Mutating an antibody against a bacterial ribosome-associated protein

The antibody Fv studied here covers the end of a helix and the neighbouring loops of a bacterial ribosome-associated protein. This surface mixes polar and charged side chains with exposed backbone, a tyrosine and a few aliphatic residues.

Target: MEKIIELKDEFIRLDQALKRGDLVQSGGHAKLLIQEGQVLVNGEVEYRRGKKLLAGDRISLNGQELLIK

Starting antibody: VH: EVTLKESGPALVKPTQTLTLTCTFSGFSLSESGNNLGWIRQPPGKALEWLANIYAQDAKAYNPSLKNRLTISKDTSKNQVVLTMTNMDPVDTATYYCARLVLVAFDVWGQGTMVTVSS VL: DIQMTQSPSSLSASVGDRVTITCLASEDIDDMLAWYQQKPGKAPKLLIYAASSLQSGVPSRFSGSGSGTDYTLTISSLQPEDFATYYCQQGYTLPFTFGGGTKVEIK

Predicted complex (target, then binder):
């Protein structure tokens, strides 16, 4: 199942995208999952909670996916 | 108690493929937050990260060794296997496996020395 | 890739001295830094994670500090068993990278 996150600005932070997509309960929850290596950006493990996501980026967590548009 | 142990050949000829096995106990790679990585150390030199394998089956490789490394796990045997192709004398090193928790390696195996020589 | 520069590369100190080792990252790593101790012929041992958190079982004479790009490992009172090489490691971006090491010798 893929959710669409539409950009309001030039980018959205990874932790913010996870929260907006309802994949995490809080910024702290996002930080933990990111630092555990559970979050992929474009198929690669990402450790930076503040990674700037642009249109076209795909995020995966526990089989759930986000597409940034 | 968490333990890890590396096994594989001590001597490899140039161009051959190295296969190393990490056998571990005291944790599960099916459980989120428990991950495993491989690190090597040439004699007298600094540590170099090689690859990680994650509880959710993601993998990560050092891009300087891209296309030479393959990492896999067998959860029924508590083993992780690292394969490195086209070995060269510069790859002579002690190879370690270690548990990755968050972004640090908290428990290491004893290491296995691999010499690449004709 | 993030480069980690350790200094000094080696030092000699007396038992009881305060020893400080520094690690500079080529960019901000958001406290995602670990320190390891390695004795000759042995695997590295984790001392400090998250820049300043002491790993269980590590003596309290070891401490970590710093932020951004500049990080420090301190041994408050050097003991004979602290003869080793020390490495920092960043976990902010892949590939994980290590410093070149600091060899600590007891006078």
């Amino acid at each position: 199942m893929e959710k669409i996150i539409e950009l309001k600005d030039e980018f959205i932070r990874l932790d913010q995208a996870l929260k907006r997509g309802d994949l995490v309960q809080s910024g702290g929850h996002a930080k933990l999952l990111i630092q555990e290596g559970q979050v992929l950006v474009n198929g690669e493990v990402e450790y930076r909670r503040g990674k700037k996501l642009l249109a076209g980026d795909r995020i995966s967590l526990n089989g759930q996916e986000l597409l940034i548009k | 108690e968490v333990t890890l142990k590396e096994s594989g050949p001590a001597l490899v000829k140039p161009t051959q493929t190295l296969t190393l096995t990490c056998t571990f106990s005291g944790f599960s790679l099916s459980e989120s937050g428990n991950n495993l990585g491989w690190i090597r150390q040439p004699p007298g030199k600094a540590l170099e990260w090689l690859a990680n394998i994650y509880a959710q089956d993601a993998k990560a490789y050092n891009p300087s060794l891209k296309n030479r490394l393959t990492i896999s796990k067998d959860t029924s045997k508590n083993q992780v296997v690292l394969t490195m192709t086209n070995m060269d004398p510069v790859d002579t090193a002690t190879y370690y496996c270690a548990r990755l928790v968050l972004v640090a390696f908290d428990v290491w195996g004893q290491g296995t020395m691999v010499t690449v020589s004709s | 890739d993030i480069q980690m520069t350790q200094s000094p590369s080696s030092l000699s100190a007396s038992v009881g001295d305060r020893v400080t080792i520094t690690c500079l990252a080529s960019e901000d790593i958001d406290d995602m830094l670990a320190w390891y101790q390695q004795k000759p012929g042995k695997a590295p041992k984790l001392l400090i994670y998250a820049a300043s958190s002491l790993q269980s079982g590590v003596p309290s004479r070891f401490s970590g500090s710093g932020s951004g790009t500049d990080y420090t490992l301190t041994i408050s009172s050097l003991q004979p068993e602290d003869f080793a090489t020390y490495y920092c490691q960043q976990g902010y971006t892949l590939p994980f990278t290590f410093g070149g090491g600091t060899k600590v010798e007891i006078k």

The prefixes H: and L: mark the antibody's heavy and light chains, and unprefixed residues belong to the target. Numbering is sequential along each chain. All structures and outcomes come from modelling, and none has been checked by experiment.

Initially, H:Tyr54, H:Val103, L:Leu94 and L:Phe96 surround Tyr47, while H:Leu102 and L:Met32 lie against the helix. Each mutant is made from the best design so far, called the working design.

1. In our computational screen, H:Asn35His with L:Thr93Ser is predicted to weaken binding. Histidine preserves the hydrogen bond to the Glu36 backbone, but serine, a methyl group smaller than threonine, only grazes Arg48. H:Leu102 also leaves Gln35. These losses may outweigh new contacts elsewhere with Gln38 and Tyr47, and the starting design stays.

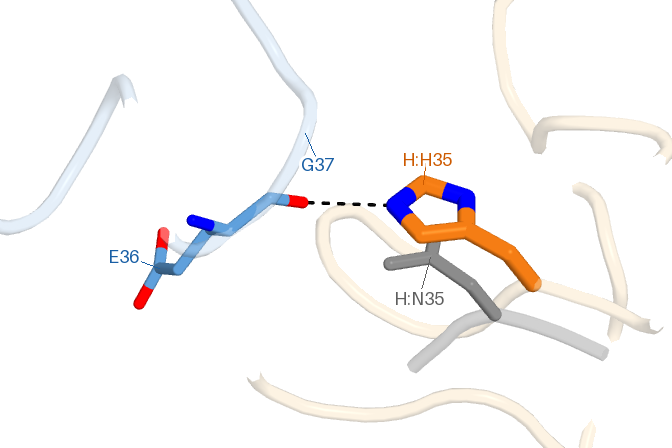
H:Asn35His beside Glu36 and Gly37, with the old side chain gray, the new one orange and target residues blue. Dashes in these pictures mark polar contacts in a single prediction; a bond that most other predictions lack is treated as absent in the text.

2. Benchmarked against the working design, the H:Gln56Tyr and H:Val103Leu mutant ranks far lower for predicted binding. The original glutamine hydrogen-bonds to the Gly37 backbone, and the valine rests on Tyr47. Both replacements are bulkier, but the mutant cannot be placed reliably, so crowding is only a guess.

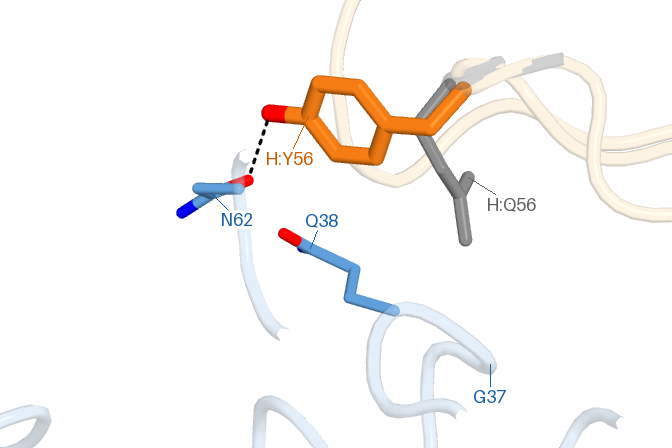
H:Gln56Tyr near Gly37, Gln38 and Asn62.

3. After H:Leu102Arg and L:Gly91Arg, the expected affinity is far lower. Beforehand, the leucine lies against Gln35 and Glu36, and the glycine just reaches Tyr47. Two large, charged side chains may be hard to bury here, though no dependable structure emerges to show it.

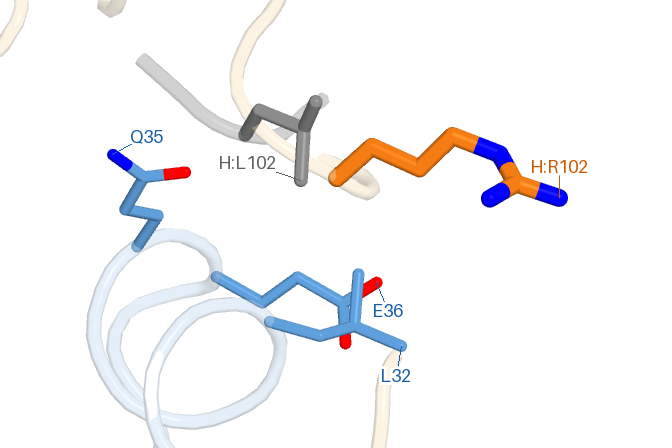
H:Leu102Arg near Leu32, Gln35 and Glu36.

4. The screen predicts that H:Leu102Met with L:Met32Gln strengthens binding. The longer, flexible methionine keeps leucine's contacts with Gln35 and Glu36 and also reaches the hydrophobic Leu32. L:Gln32 retains the packing against Gln35 and adds a hydrogen bond to it. Either gain could matter, and both mutations enter the working design.

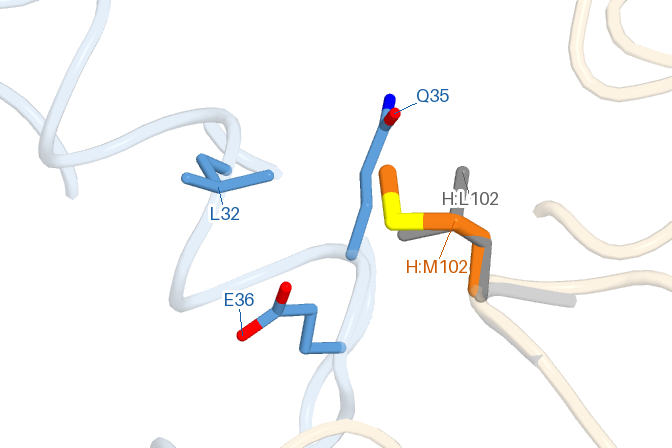
H:Leu102Met beside Leu32, Gln35 and Glu36.

5. Compared with the working design, the mutant carrying H:Gly33Pro, H:Met102Leu and H:Val103Arg ranks lower for predicted binding. Arginine keeps valine's contact with Tyr47 and bonds to its backbone, while proline only brushes Glu36. However, the Leu32 contact and the bond from L:Gln32 to Gln35 both disappear, which may explain the setback.

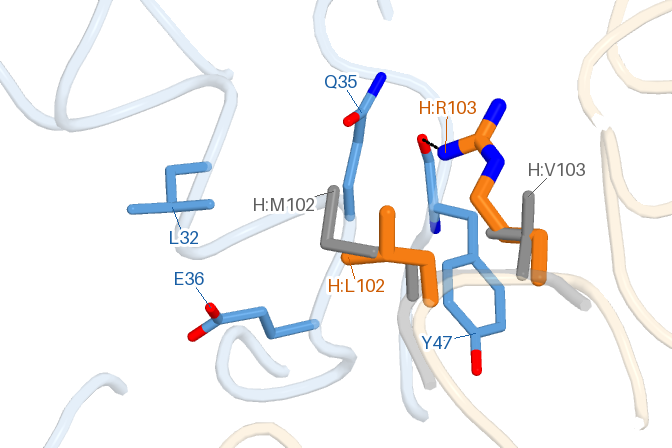
H:Met102Leu and H:Val103Arg with Leu32, Gln35, Glu36 and Tyr47.

6. With H:Gly33Pro and L:Thr93Gln, the computed affinity is higher. Proline settles against Glu36, which glycine hardly reached, and neighbouring H:Ser32 gains a hydrogen bond to Gln38. L:Gln93 gives up most of threonine's contact with Arg48. Proline's restricted backbone may steady the first heavy-chain loop, although its contribution is not isolated. Both mutations are kept.

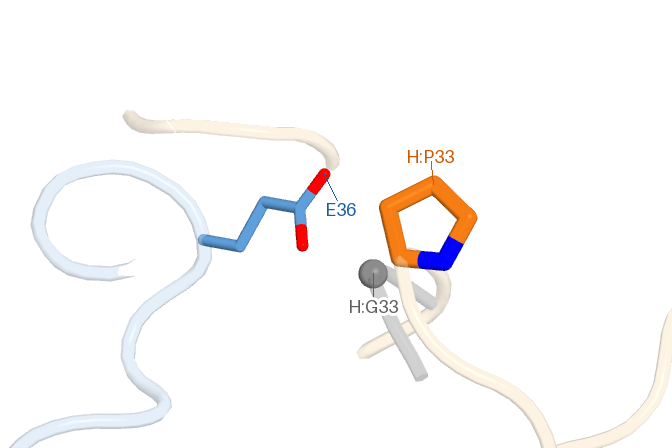
H:Gly33Pro beside Glu36.

7. In the screen, H:Pro33Asn with L:Gln93Trp is predicted to weaken binding greatly. Tryptophan restores packing against Arg48, but asparagine loses proline's close fit to Glu36. This suggests that extra contact with Arg48 is a poor exchange for the proline, though tryptophan's bulk may carry its own cost.

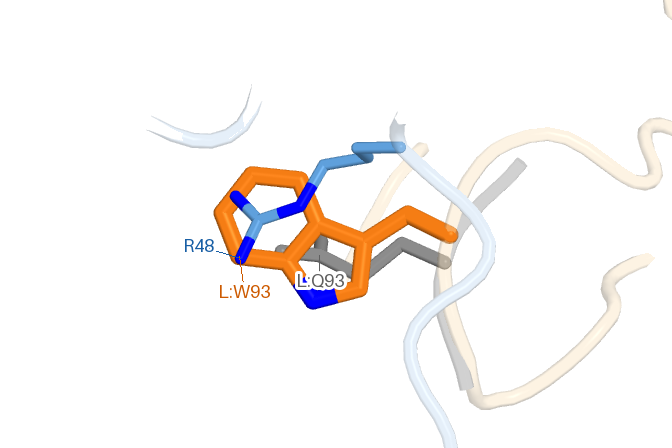
L:Gln93Trp beside Arg48.

8. Against the working design, the H:Gln56Asn and L:Gln32Thr mutant ranks far lower for modelled binding. Asparagine still bonds to the Gly37 backbone, but threonine loses the hydrogen bond and most of the packing with Gln35. The antibody also shifts on the target, perhaps because both side chains have less reach.

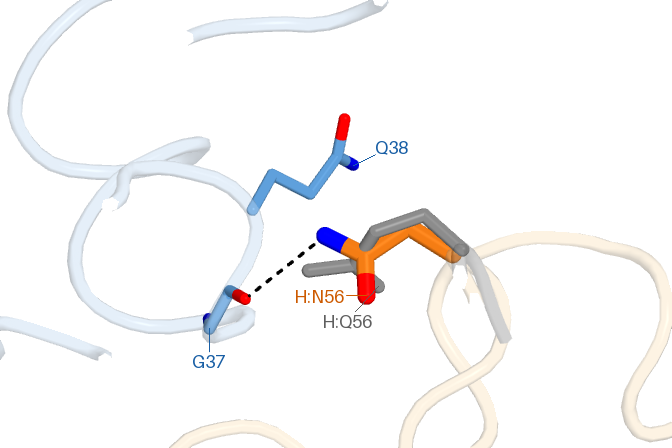
H:Gln56Asn near Gly37 and Gln38.

9. After H:Tyr54Val and H:Ala58Met, the predicted affinity is lower. Valine keeps tyrosine's contact with Gly37 but loses Val45 and Tyr47, and H:Gln56 loses its backbone bond. Methionine extends onto Gln38 and Leu40, and H:Asn52 bonds to Tyr47, but these gains apparently cannot replace the aromatic ring.

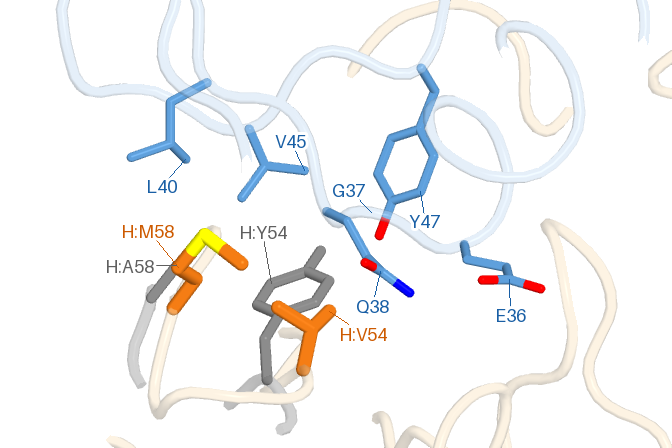
H:Tyr54Val and H:Ala58Met with Gly37, Gln38, Leu40, Val45 and Tyr47.

10. Our screen predicts that L:Tyr92Trp with L:Leu94Arg weakens binding sharply. In the working design, these positions rest on Arg48 and Tyr47, respectively. An added positive charge may be unwelcome near the target's arginines, but the mutant's placement is too uncertain to tell.

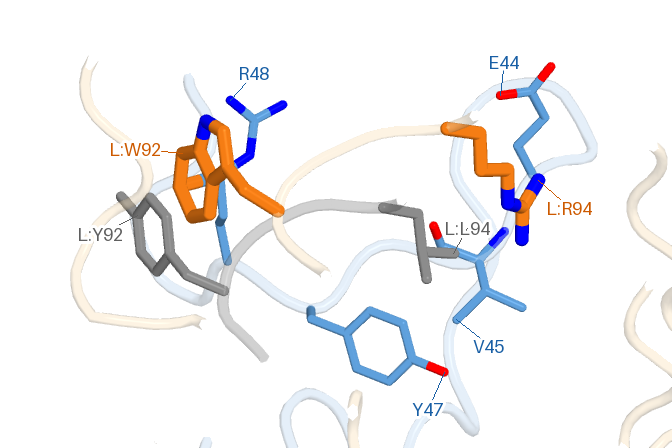
L:Tyr92Trp and L:Leu94Arg near Glu44, Val45, Tyr47 and Arg48.

11. Set beside the working design, the H:Leu100Val and L:Tyr92Trp mutant ranks lower for predicted binding. Valine loses leucine's faint contact with Tyr47. Tryptophan covers Arg48 as tyrosine did, and L:Gln93 joins it there. These small differences do not clearly explain the result.

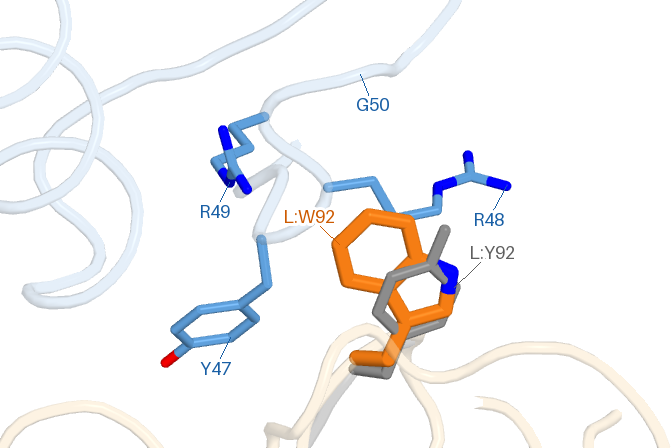
L:Tyr92Trp with Tyr47, Arg48, Arg49 and Gly50.

12. Following H:Ser32Asn, H:Tyr54Phe and L:Leu94Ile, the modelled affinity is far lower. Phenylalanine and isoleucine preserve the earlier packing, but removing the tyrosine hydroxyl removes a hydrogen bond to Tyr47. Asparagine leans on Gln38 without serine's bonds to Glu36 and Gln38. Lost polar contacts are a plausible cause.

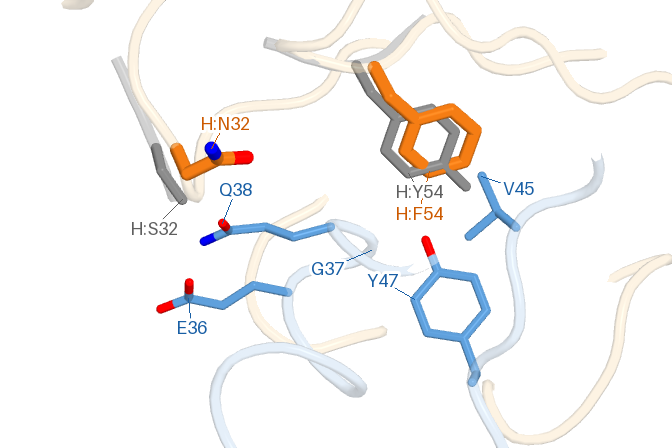
H:Tyr54Phe and H:Ser32Asn with Glu36, Gly37, Gln38, Val45 and Tyr47.

13. In the screen, H:Tyr54Ala with H:Leu100Lys is predicted to weaken binding greatly. Alanine gives up Val45 and Tyr47 and scarcely meets Gly37. Lysine finds the Gln35 backbone, but H:Met102 leaves Gln35 and H:Val103 leaves Tyr47. The new hydrogen bond probably cannot repay so much lost packing.

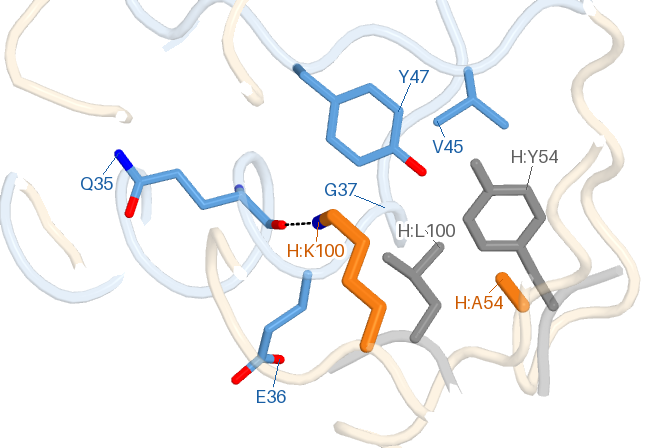
H:Tyr54Ala and H:Leu100Lys with Gln35, Gly37, Val45 and Tyr47.

14. Benchmarked against the working design, the mutant combining H:Ser32Lys, H:Val101Arg and H:Val103Pro ranks higher for predicted binding. Lysine trades serine's hydrogen bonds for packing along Gln38 and a bond to Asn62, as suits a long chain with a polar tip. Proline keeps the Tyr47 contact and takes over Gln35 from H:Met102. Arginine makes no lasting target contact, so its role is unclear. All three are carried forward.

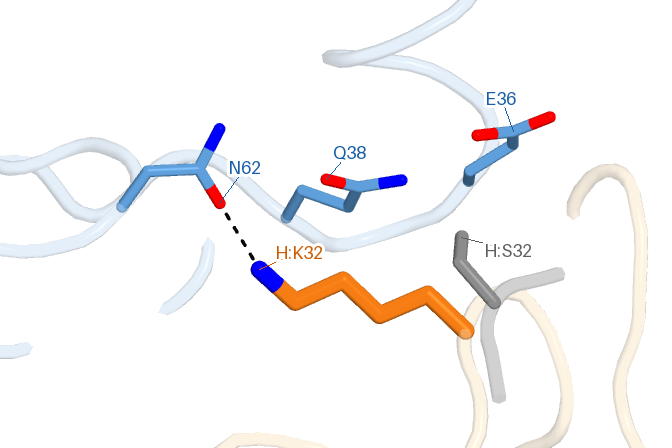
H:Ser32Lys with Glu36, Gln38 and Asn62.

15. After H:Pro33Tyr and L:Gln93Gly, the expected affinity is lower. Tyrosine spreads beyond Glu36 to Leu33 and Gln38, while glycine, like glutamine, only skims Arg48. Salt bridges form from H:Arg101 to Glu36 and from L:Glu27 to Arg48. Yet H:Lys32 loses Gln38 and Asn62, and H:Met102 loses Leu32, suggesting that new contacts can displace more useful ones.

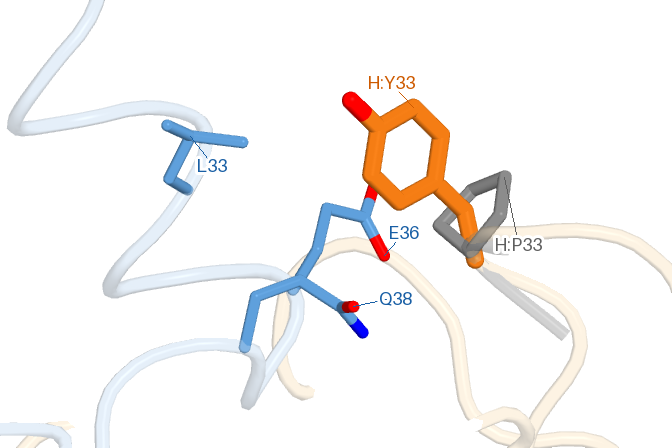
H:Pro33Tyr beside Leu33, Glu36 and Gln38.

16. The screen predicts that H:Tyr54Trp, H:Gln56Val and L:Phe96Met together weaken binding. Tryptophan reproduces tyrosine's contacts, and methionine stays on Tyr47. Valine's nonpolar side chain cannot bond to the Gly37 backbone, and L:Leu94 slips off Tyr47. Either loss may contribute.

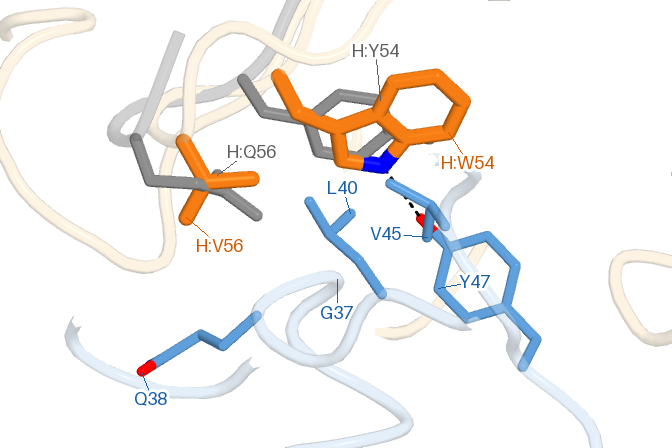
H:Tyr54Trp and H:Gln56Val with Gly37, Gln38, Leu40, Val45 and Tyr47.

17. Relative to the working design, the H:Lys32Pro, H:Met102Leu and H:Ala104Arg mutant ranks far lower for computed binding. Proline meets Glu36 and Gln38 but loses Asn62, leucine contacts Tyr47 in place of Leu32, and arginine finds no stable target partner. H:Tyr54 also parts from Gly37 and Tyr47, so the damage seems to spread beyond the mutated sites.

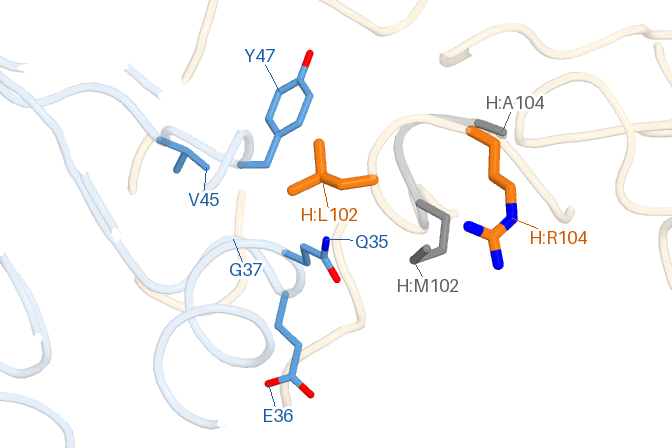
H:Met102Leu and H:Ala104Arg near Gln35, Glu36 and Tyr47, with the old antibody laid onto the new pose.

The best design is mutant 14, whose predicted binding is far better than that of the starting antibody. It carries H:Ser32Lys, H:Gly33Pro, H:Val101Arg, H:Leu102Met, H:Val103Pro, L:Met32Gln and L:Thr93Gln. Its confidently modelled interface also includes a salt bridge from L:Asp30 to Arg49 and a hydrogen bond from L:Gln32 to the Tyr47 backbone.

Final antibody: VH: EVTLKESGPALVKPTQTLTLTCTFSGFSLSEKPNNLGWIRQPPGKALEWLANIYAQDAKAYNPSLKNRLTISKDTSKNQVVLTMTNMDPVDTATYYCARLRMPAFDVWGQGTMVTVSS VL: DIQMTQSPSSLSASVGDRVTITCLASEDIDDQLAWYQQKPGKAPKLLIYAASSLQSGVPSRFSGSGSGTDYTLTISSLQPEDFATYYCQQGYQLPFTFGGGTKVEIK

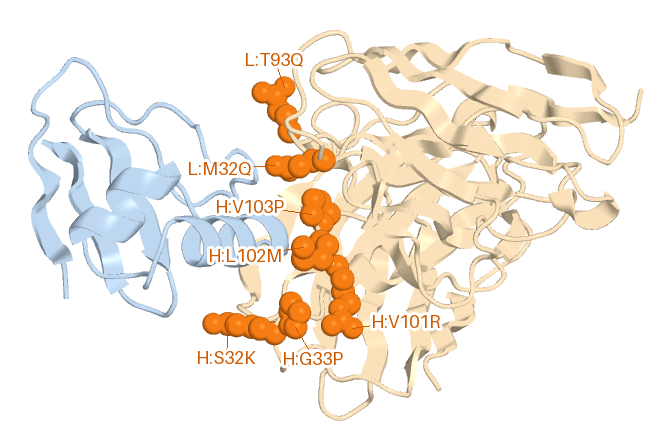
The final complex, with the target pale blue, the antibody pale orange and side chains that differ from the start as orange spheres.

On the target's loops, the predictions favor enclosing Tyr47 with the nonpolar H:Pro103, L:Leu94 and L:Phe96, plus an aromatic residue that can hydrogen-bond, H:Tyr54. L:Tyr92 covers Arg48 alongside. At the helix, they favor a flexible hydrophobic H:Met102 reaching Leu32, a compact H:Pro33 against Glu36, and H:Asn35 bonding to the backbone. Long polar side chains complete the fit: L:Gln32 for Gln35, H:Gln56 for the Gly37 backbone and H:Lys32 for Asn62.

The predictions disfavor mutants that strip the ring or hydroxyl from H:Tyr54, shorten those two glutamines, or put arginine at H:102, L:91 or L:94. Because every mutant changes several residues, these preferences apply most securely to the combinations tried.